Researcher: The target is ClpS, the Clp protease adaptor, from Bacteroidota: MIYDVYMEKTKEKTITQEVTGTIDVKDLILFNDDVNTFDYVIGCLVEVCGHTYEQAEQCATIAHLKGKCPIKIGTYEELKPLCDELTRLKLTVSIK

The starting binder is a nanobody: EVQLLESGGGLVQPGGSLRLSCAASGFTVSSSAMEWVRQAPGKGPEWVSAILSRSGWTDYADSVKGRFTISRDNSKNTLYLQMNSLRAEDTAVYYCAKPTGFSPFGFDYRGQGTLVTVSS

Here is the predicted structure of the unmutated complex.
Amino acid sequence: MIYDVYMEKTKEKTITQEVTGTIDVKDLILFNDDVNTFDYVIGCLVEVCGHTYEQAEQCATIAHLKGKCPIKIGTYEELKPLCDELTRLKLTVSIK
Amino acid sequence: EVQLLESGGGLVQPGGSLRLSCAASGFTVSSSAMEWVRQAPGKGPEWVSAILSRSGWTDYADSVKGRFTISRDNSKNTLYLQMNSLRAEDTAVYYCAKPTGFSPFGFDYRGQGTLVTVSS
């Protein structure tokens, strides 16, 4: 049985040969900054990325404490609009 | 207005234990992410532990994992740090913090700190 890429497998950065092909999976990375408030960042992640509050708080906390946090995984085409919107909201993000 | 008051520090021998308390007022500790930060003499601040507002997810600096436990008691509006198996390198002033700014150590509310000295 062949399945499409499963989300948990992409977290390990490994794509098995049994999926429909190789998918170039990227990370959307949130970096800390010295301008925004904690609550503002959480709100942006909920509104733009569709995170639950708990996911958004965890991502924001990791970026706050460790400097950066991957907040979404996907193809460049999926991530680009999110990256652009978060940048317009004055967050520091990149696709890697 | 947010106020934080740390207590429970003192002199302890290596291998000993202490429990630090952080009494909060002006907000509910369960409504905010909370942190413990320490600063050894002559050093910059070092993050120790965090606990999240809703999930209660916790994390620790590698240097303290397995020895320290962050917790809170919402009925007393108090944050705790249980420190076990203390080492000389744990000597520092310990602060609890309510992060407000997204950058680390920036615009956080914190108290005056409590001194922990680990020495023979």

Where do they meet?

Modeller: Every structure and binding effect here is computed, not measured. Numbering runs sequentially along each chain, not by an antibody scheme. The binder's CDR3 lies along target loop N32 to T37 and tucks F102 among target residues including L30, V41, A60 and H64. CDR2 meets the target helix running from Y53 to K66.

Researcher: The first mutation is P104N, in CDR3. What happens?

Modeller: P104 only grazes target N32 and H64. The variant ranks lower, so the starting design remains the parent, the best so far. No reliable pose emerges to explain the drop.

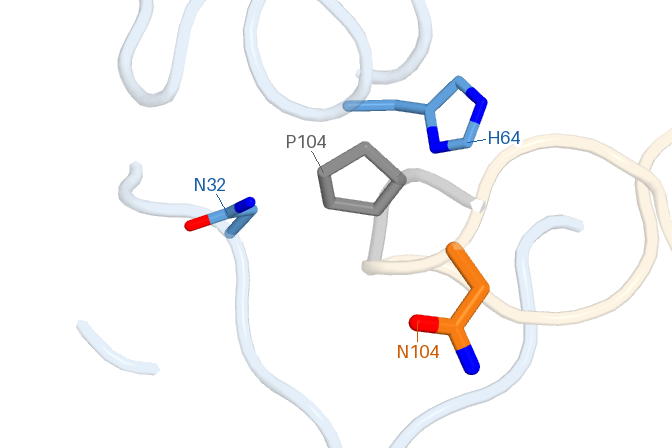
P104N beside target N32 and H64, with the old side chain gray, the new one orange and target residues blue. These views use one predicted model apiece and draw its polar contacts as dashes; some don't hold up in repeat predictions, and the text doesn't count them.

Researcher: And W57Y, in CDR2?

Modeller: W57 rests against target Q58 and I62. With tyrosine, the design is predicted to bind far more weakly and is dropped. Its placement is uncertain, though this parent may depend on tryptophan's broad ring.

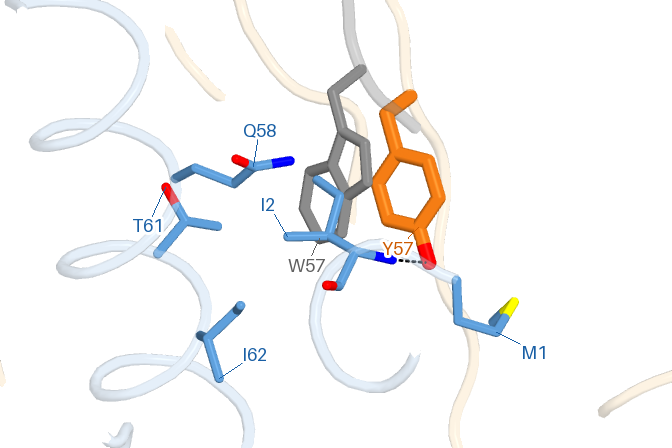
W57Y with target M1, I2, Q58, T61 and I62.

Researcher: What about P99M, in CDR3?

Modeller: P99 has only glancing contact with target F38 and H64. The ranking hardly moves, and the parent stays. Methionine reaches target F38, T61 and H64, and binder A33 now meets F38, but the added contact brings no clear benefit.

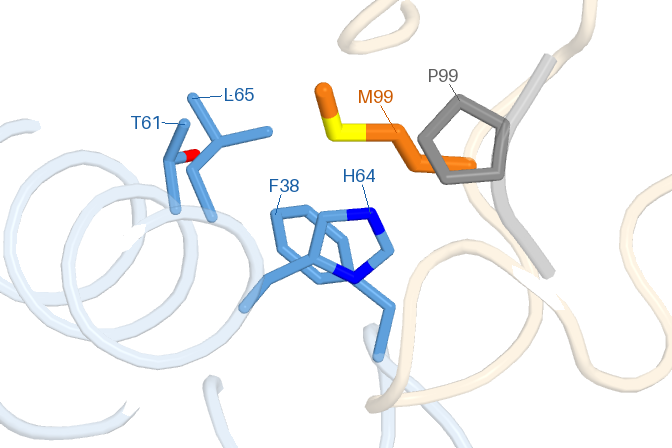
P99M with target F38, T61, H64 and L65.

Researcher: And P99I, replacing that same loosely engaged proline?

Modeller: It is predicted to boost binding and becomes the parent. Isoleucine sits against target F38 and H64. As with methionine, binder A33 meets F38 and the binder's G101 backbone hydrogen-bonds to H64. Such similar contacts cannot explain the difference; perhaps the branched, less flexible isoleucine costs less to hold in place.

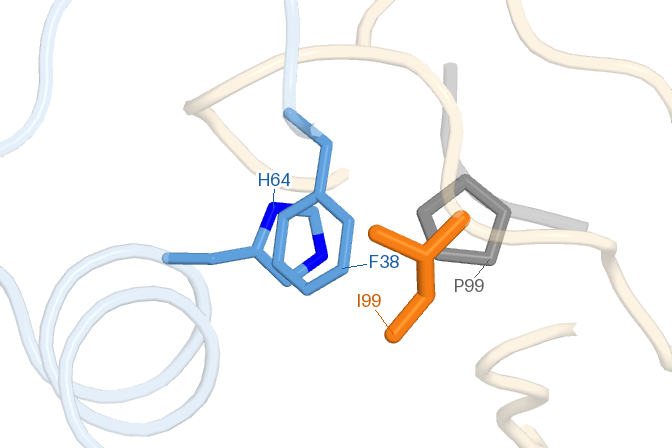
P99I with target F38 and H64.

Researcher: What does D59L do in CDR2?

Modeller: D59 forms a salt bridge with target K66. The modelled interaction gets stronger, and leucine is carried forward. It lies against target I62, L65 and K66. Covering this largely nonpolar patch probably outweighs a surface salt bridge, which must compete with water.

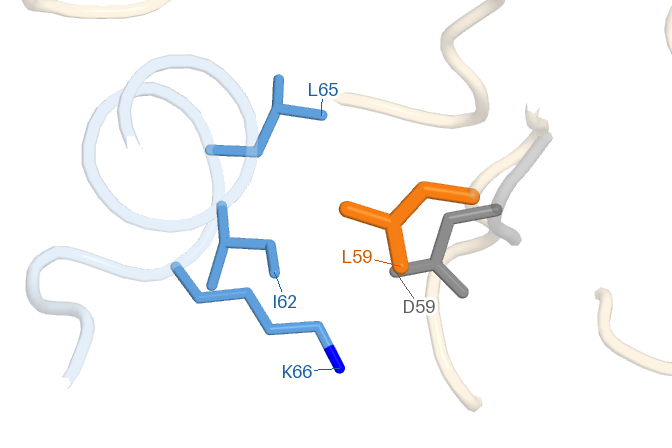
D59L with target I62, L65 and K66.

Researcher: How does W57Y fare on this parent?

Modeller: W57 still touches target Q58 and I62. This time predicted binding is about unchanged, and tryptophan stays. Tyrosine contacts target M1 and Q58 and hydrogen-bonds to D4. With P99I/D59L in place, the interface may rely less on tryptophan, though neither mutation can be singled out.

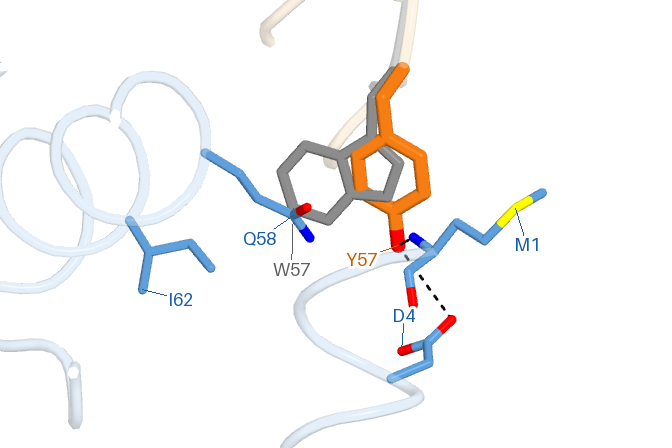
W57Y with target M1, D4, Q58 and I62.

Researcher: What about P104S?

Modeller: P104 now rests on target H64. The serine variant is expected to be a weaker binder and is set aside. Serine scarcely reaches H64, and hydrogen bonds from binder F102 and S103 to target D33 and D34 disappear. Proline's ring may be bracing CDR3.

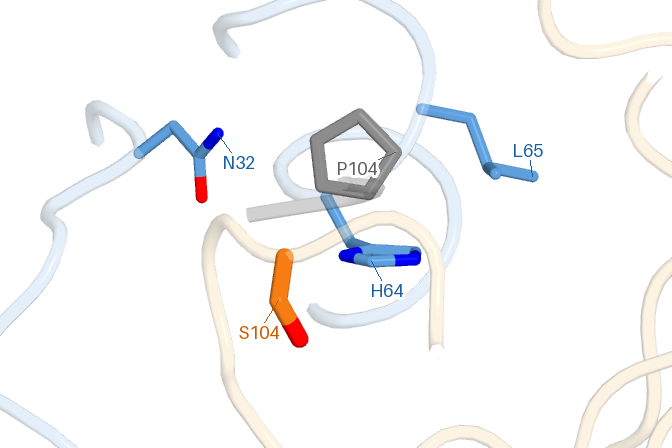
P104S with target N32, H64 and L65.

Researcher: And S53T, in CDR2?

Modeller: S53 hydrogen-bonds to target E57 through both backbone and side chain. Threonine ranks lower, so serine stays. Both bonds survive, but binder W47 loses its hydrogen bond to target L65, and binder R54 and L59 lose touch with target Y53 and K66, respectively. The extra methyl may nudge the binder out of position.

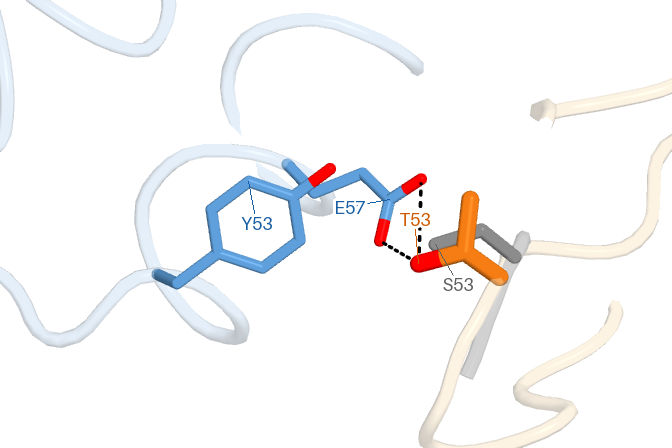
S53T with target Y53 and E57.

Researcher: Next door, what does L52T do?

Modeller: L52 spans target E57, Q58 and T61. The variant is predicted to bind more tightly and becomes the parent. Threonine keeps only E57, so contacts alone don't account for the gain. A smaller, more polar side chain may suit this polar stretch of helix.

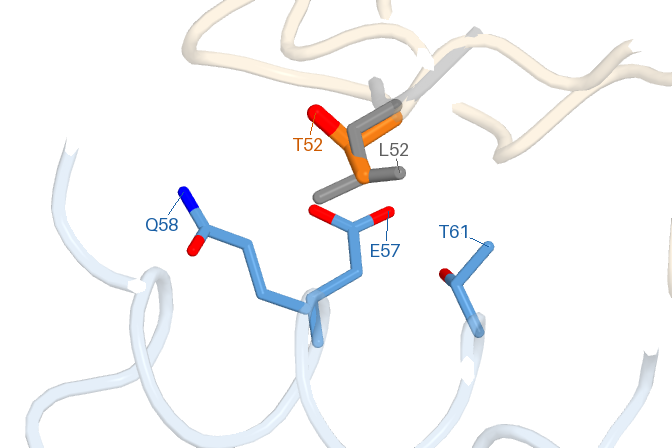
L52T with target E57, Q58 and T61.

Researcher: What about F105A, in CDR3?

Modeller: F105 makes no lasting contact with the target. The mutation is predicted to diminish binding and is not kept. Alanine only brushes target D34, which explains little; the aromatic ring may support the binder's own loop.

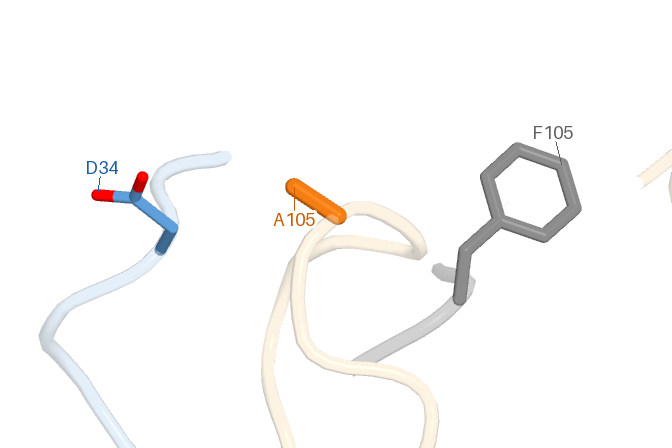
F105A near target D34, with the old binder overlaid on the new pose.

Researcher: The next round is P104V. How does it compare?

Modeller: The proline lies against target H64. With valine the modelled interaction gets weaker, so the parent stands. H64 contact fades and the hydrogen bonds to target D33 and D34 are lost, as with serine. Being nonpolar is apparently not enough to replace proline.

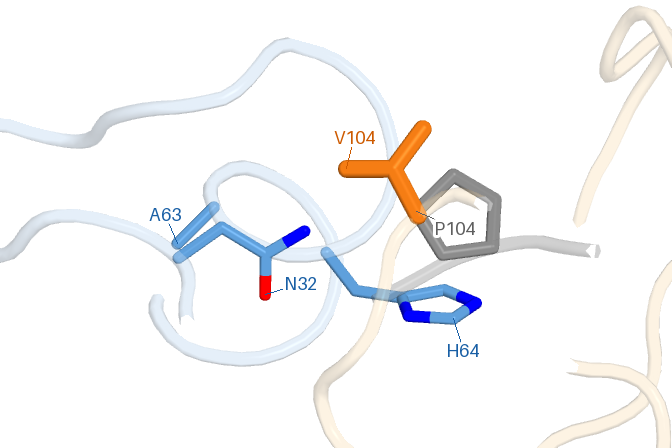
P104V with target N32, A63 and H64.

Researcher: And R54G, in CDR2?

Modeller: R54 leans on target Y53. The variant ranks about level with the parent, which is retained. Glycine has no persistent target contact, suggesting that arginine's contributes little.

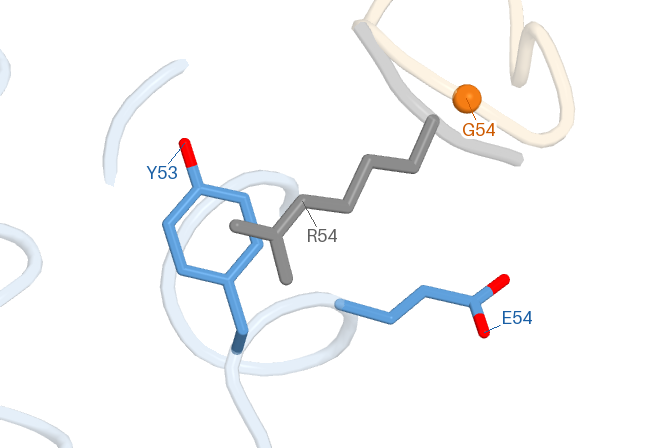
R54G with target Y53 and E54.

Researcher: What does G101H do in CDR3?

Modeller: G101 hydrogen-bonds to target H64 through its backbone. Expected binding is much the same, and glycine stays. Histidine preserves that bond, which needs no particular side chain. Binder F102 loses its backbone bond to target D33 but gains one to H64, perhaps an even trade.

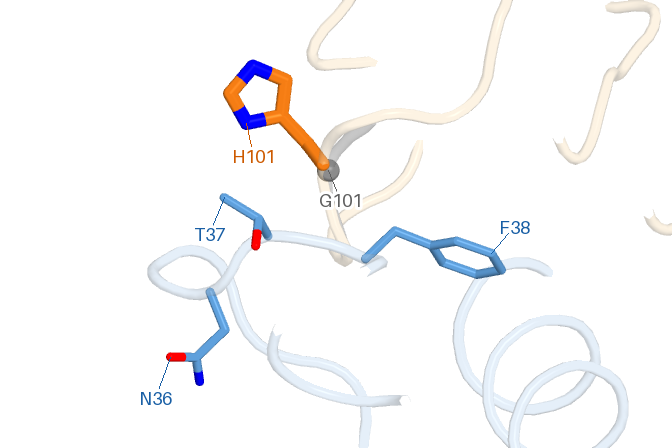
G101H with target N36, T37 and F38.

Researcher: What about T52R?

Modeller: T52 touches target E57. The arginine variant ranks far lower and is discarded. It cannot be placed reliably on the target. Although its charge complements E57, arginine is plausibly too long for a spot where threonine outranks leucine.

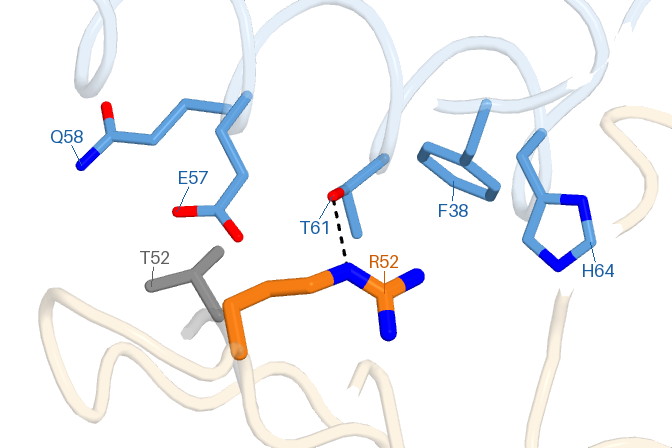
T52R with target F38, E57, Q58, T61 and H64.

Researcher: And P104S on the parent carrying L52T?

Modeller: P104 still sits on target H64. Serine is again predicted to bind more weakly, and proline stays. H64 contact loosens, and binder G101 and F102 lose backbone bonds to target H64 and D33, respectively, consistent with a less well-braced loop.

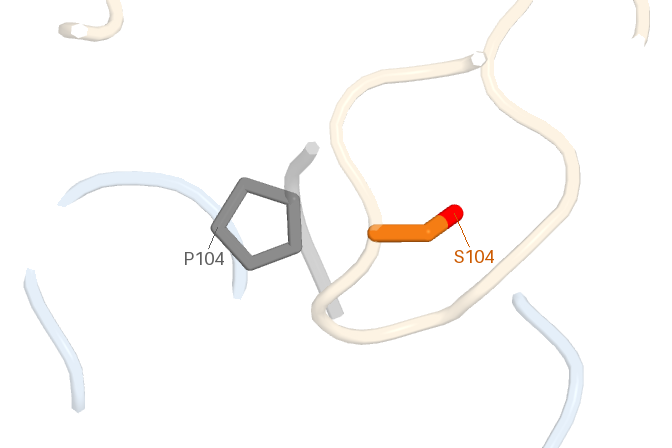
P104S with the old binder overlaid on the new pose and no target residue near enough to draw.

Researcher: What if P104Y puts an aromatic ring at that H64 contact?

Modeller: That design is expected to be a much weaker binder, and the parent is unchanged. Tyrosine skims target D34, N36, T37 and H64 without settling against any, and the hydrogen bonds to D33 and D34 go. Its bulk probably compounds the loss of proline's constraint.

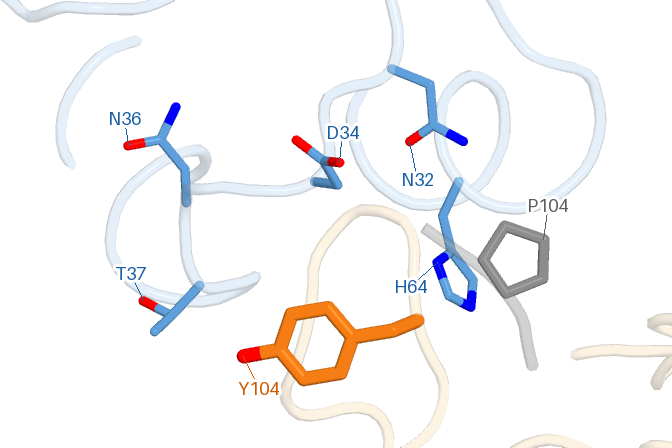
P104Y with target N32, D34, N36, T37 and H64.

Researcher: How about S53E?

Modeller: S53 is hydrogen-bonded to target E57. Glutamate is predicted to diminish binding, so serine remains. It keeps the backbone bond and adds a hydrogen bond to target Y53, but loses the side-chain bond to E57 and puts a negative charge beside it. Repulsion is the likely cost.

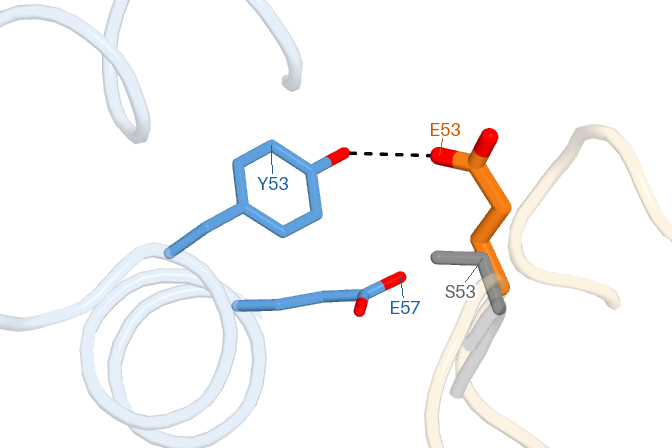
S53E with target Y53 and E57.

Researcher: And G101R?

Modeller: G101 offers its backbone bond to target H64. The modelled interaction holds about steady, and the parent stays. Arginine keeps that bond and adds one to the backbone of target V35, while binder S103 loses its bond to target D34. These changes may cancel.

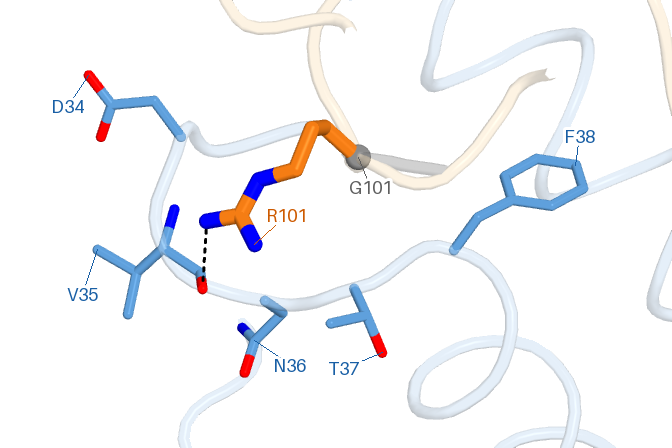
G101R with target D34, V35, N36, T37 and F38.

Researcher: What does L59Y do?

Modeller: L59 covers target I62, L65 and K66. Tyrosine ranks about equally, so leucine is retained. The ring lies on target T61, I62 and L65, while binder W57 loses contact with I62. Either side chain seems able to cover this patch.

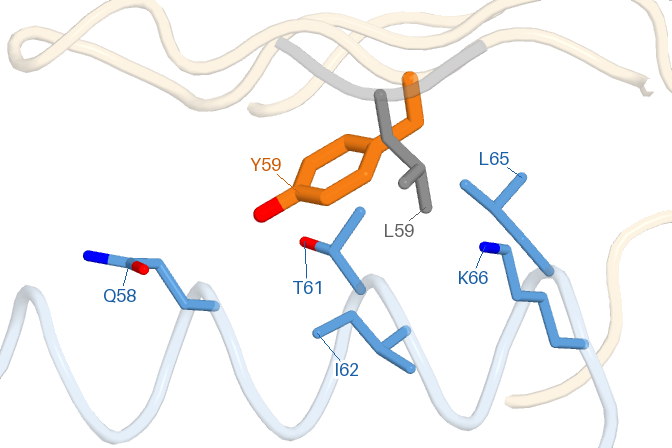
L59Y with target Q58, T61, I62, L65 and K66.

Researcher: Which design ranks highest overall?

Modeller: L52T/D59L/P99I, which is predicted to bind far more tightly than the start: EVQLLESGGGLVQPGGSLRLSCAASGFTVSSSAMEWVRQAPGKGPEWVSAITSRSGWTLYADSVKGRFTISRDNSKNTLYLQMNSLRAEDTAVYYCAKITGFSPFGFDYRGQGTLVTVSS

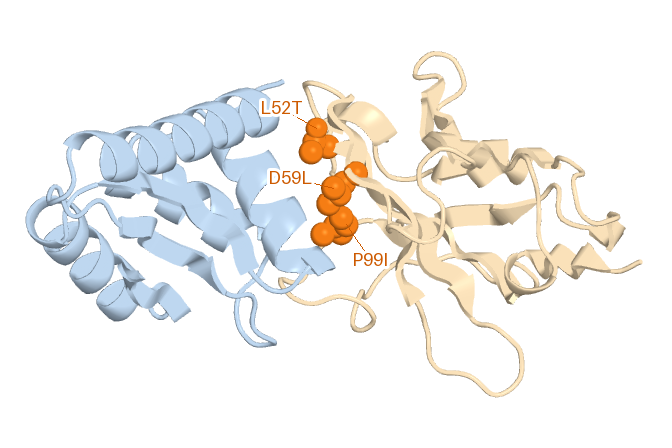
The final complex, with the target pale blue, the binder pale orange and the L52T/D59L/P99I side chains as orange spheres.

Researcher: So what does this target want from a binder?

Modeller: The models centre on binder F102, nestled among target L30, F31, V41, A60, A63 and H64, with CDR3 backbone bonds to target D33, N36 and F38. Binder E35 hydrogen-bonds to target H64, and binder W47 covers target L65 and K66. F102, E35 and W47 are never varied, so their importance is inferred from contacts.

In the binder, the predictions favor isoleucine at 99 against target F38 and H64, and leucine or tyrosine at 59 over target I62 and L65. Beside target E57, they favor small polar residues, threonine at 52 and serine at 53. They also favor keeping P104 and F105, probably for loop shape, and W57, whose replacement by tyrosine is tolerated in only one of two backgrounds. Binder positions 54 and 101 look permissive.

They disfavor arginine at 52, branching or negative charge at 53, and every tested replacement of P104, especially bulky tyrosine.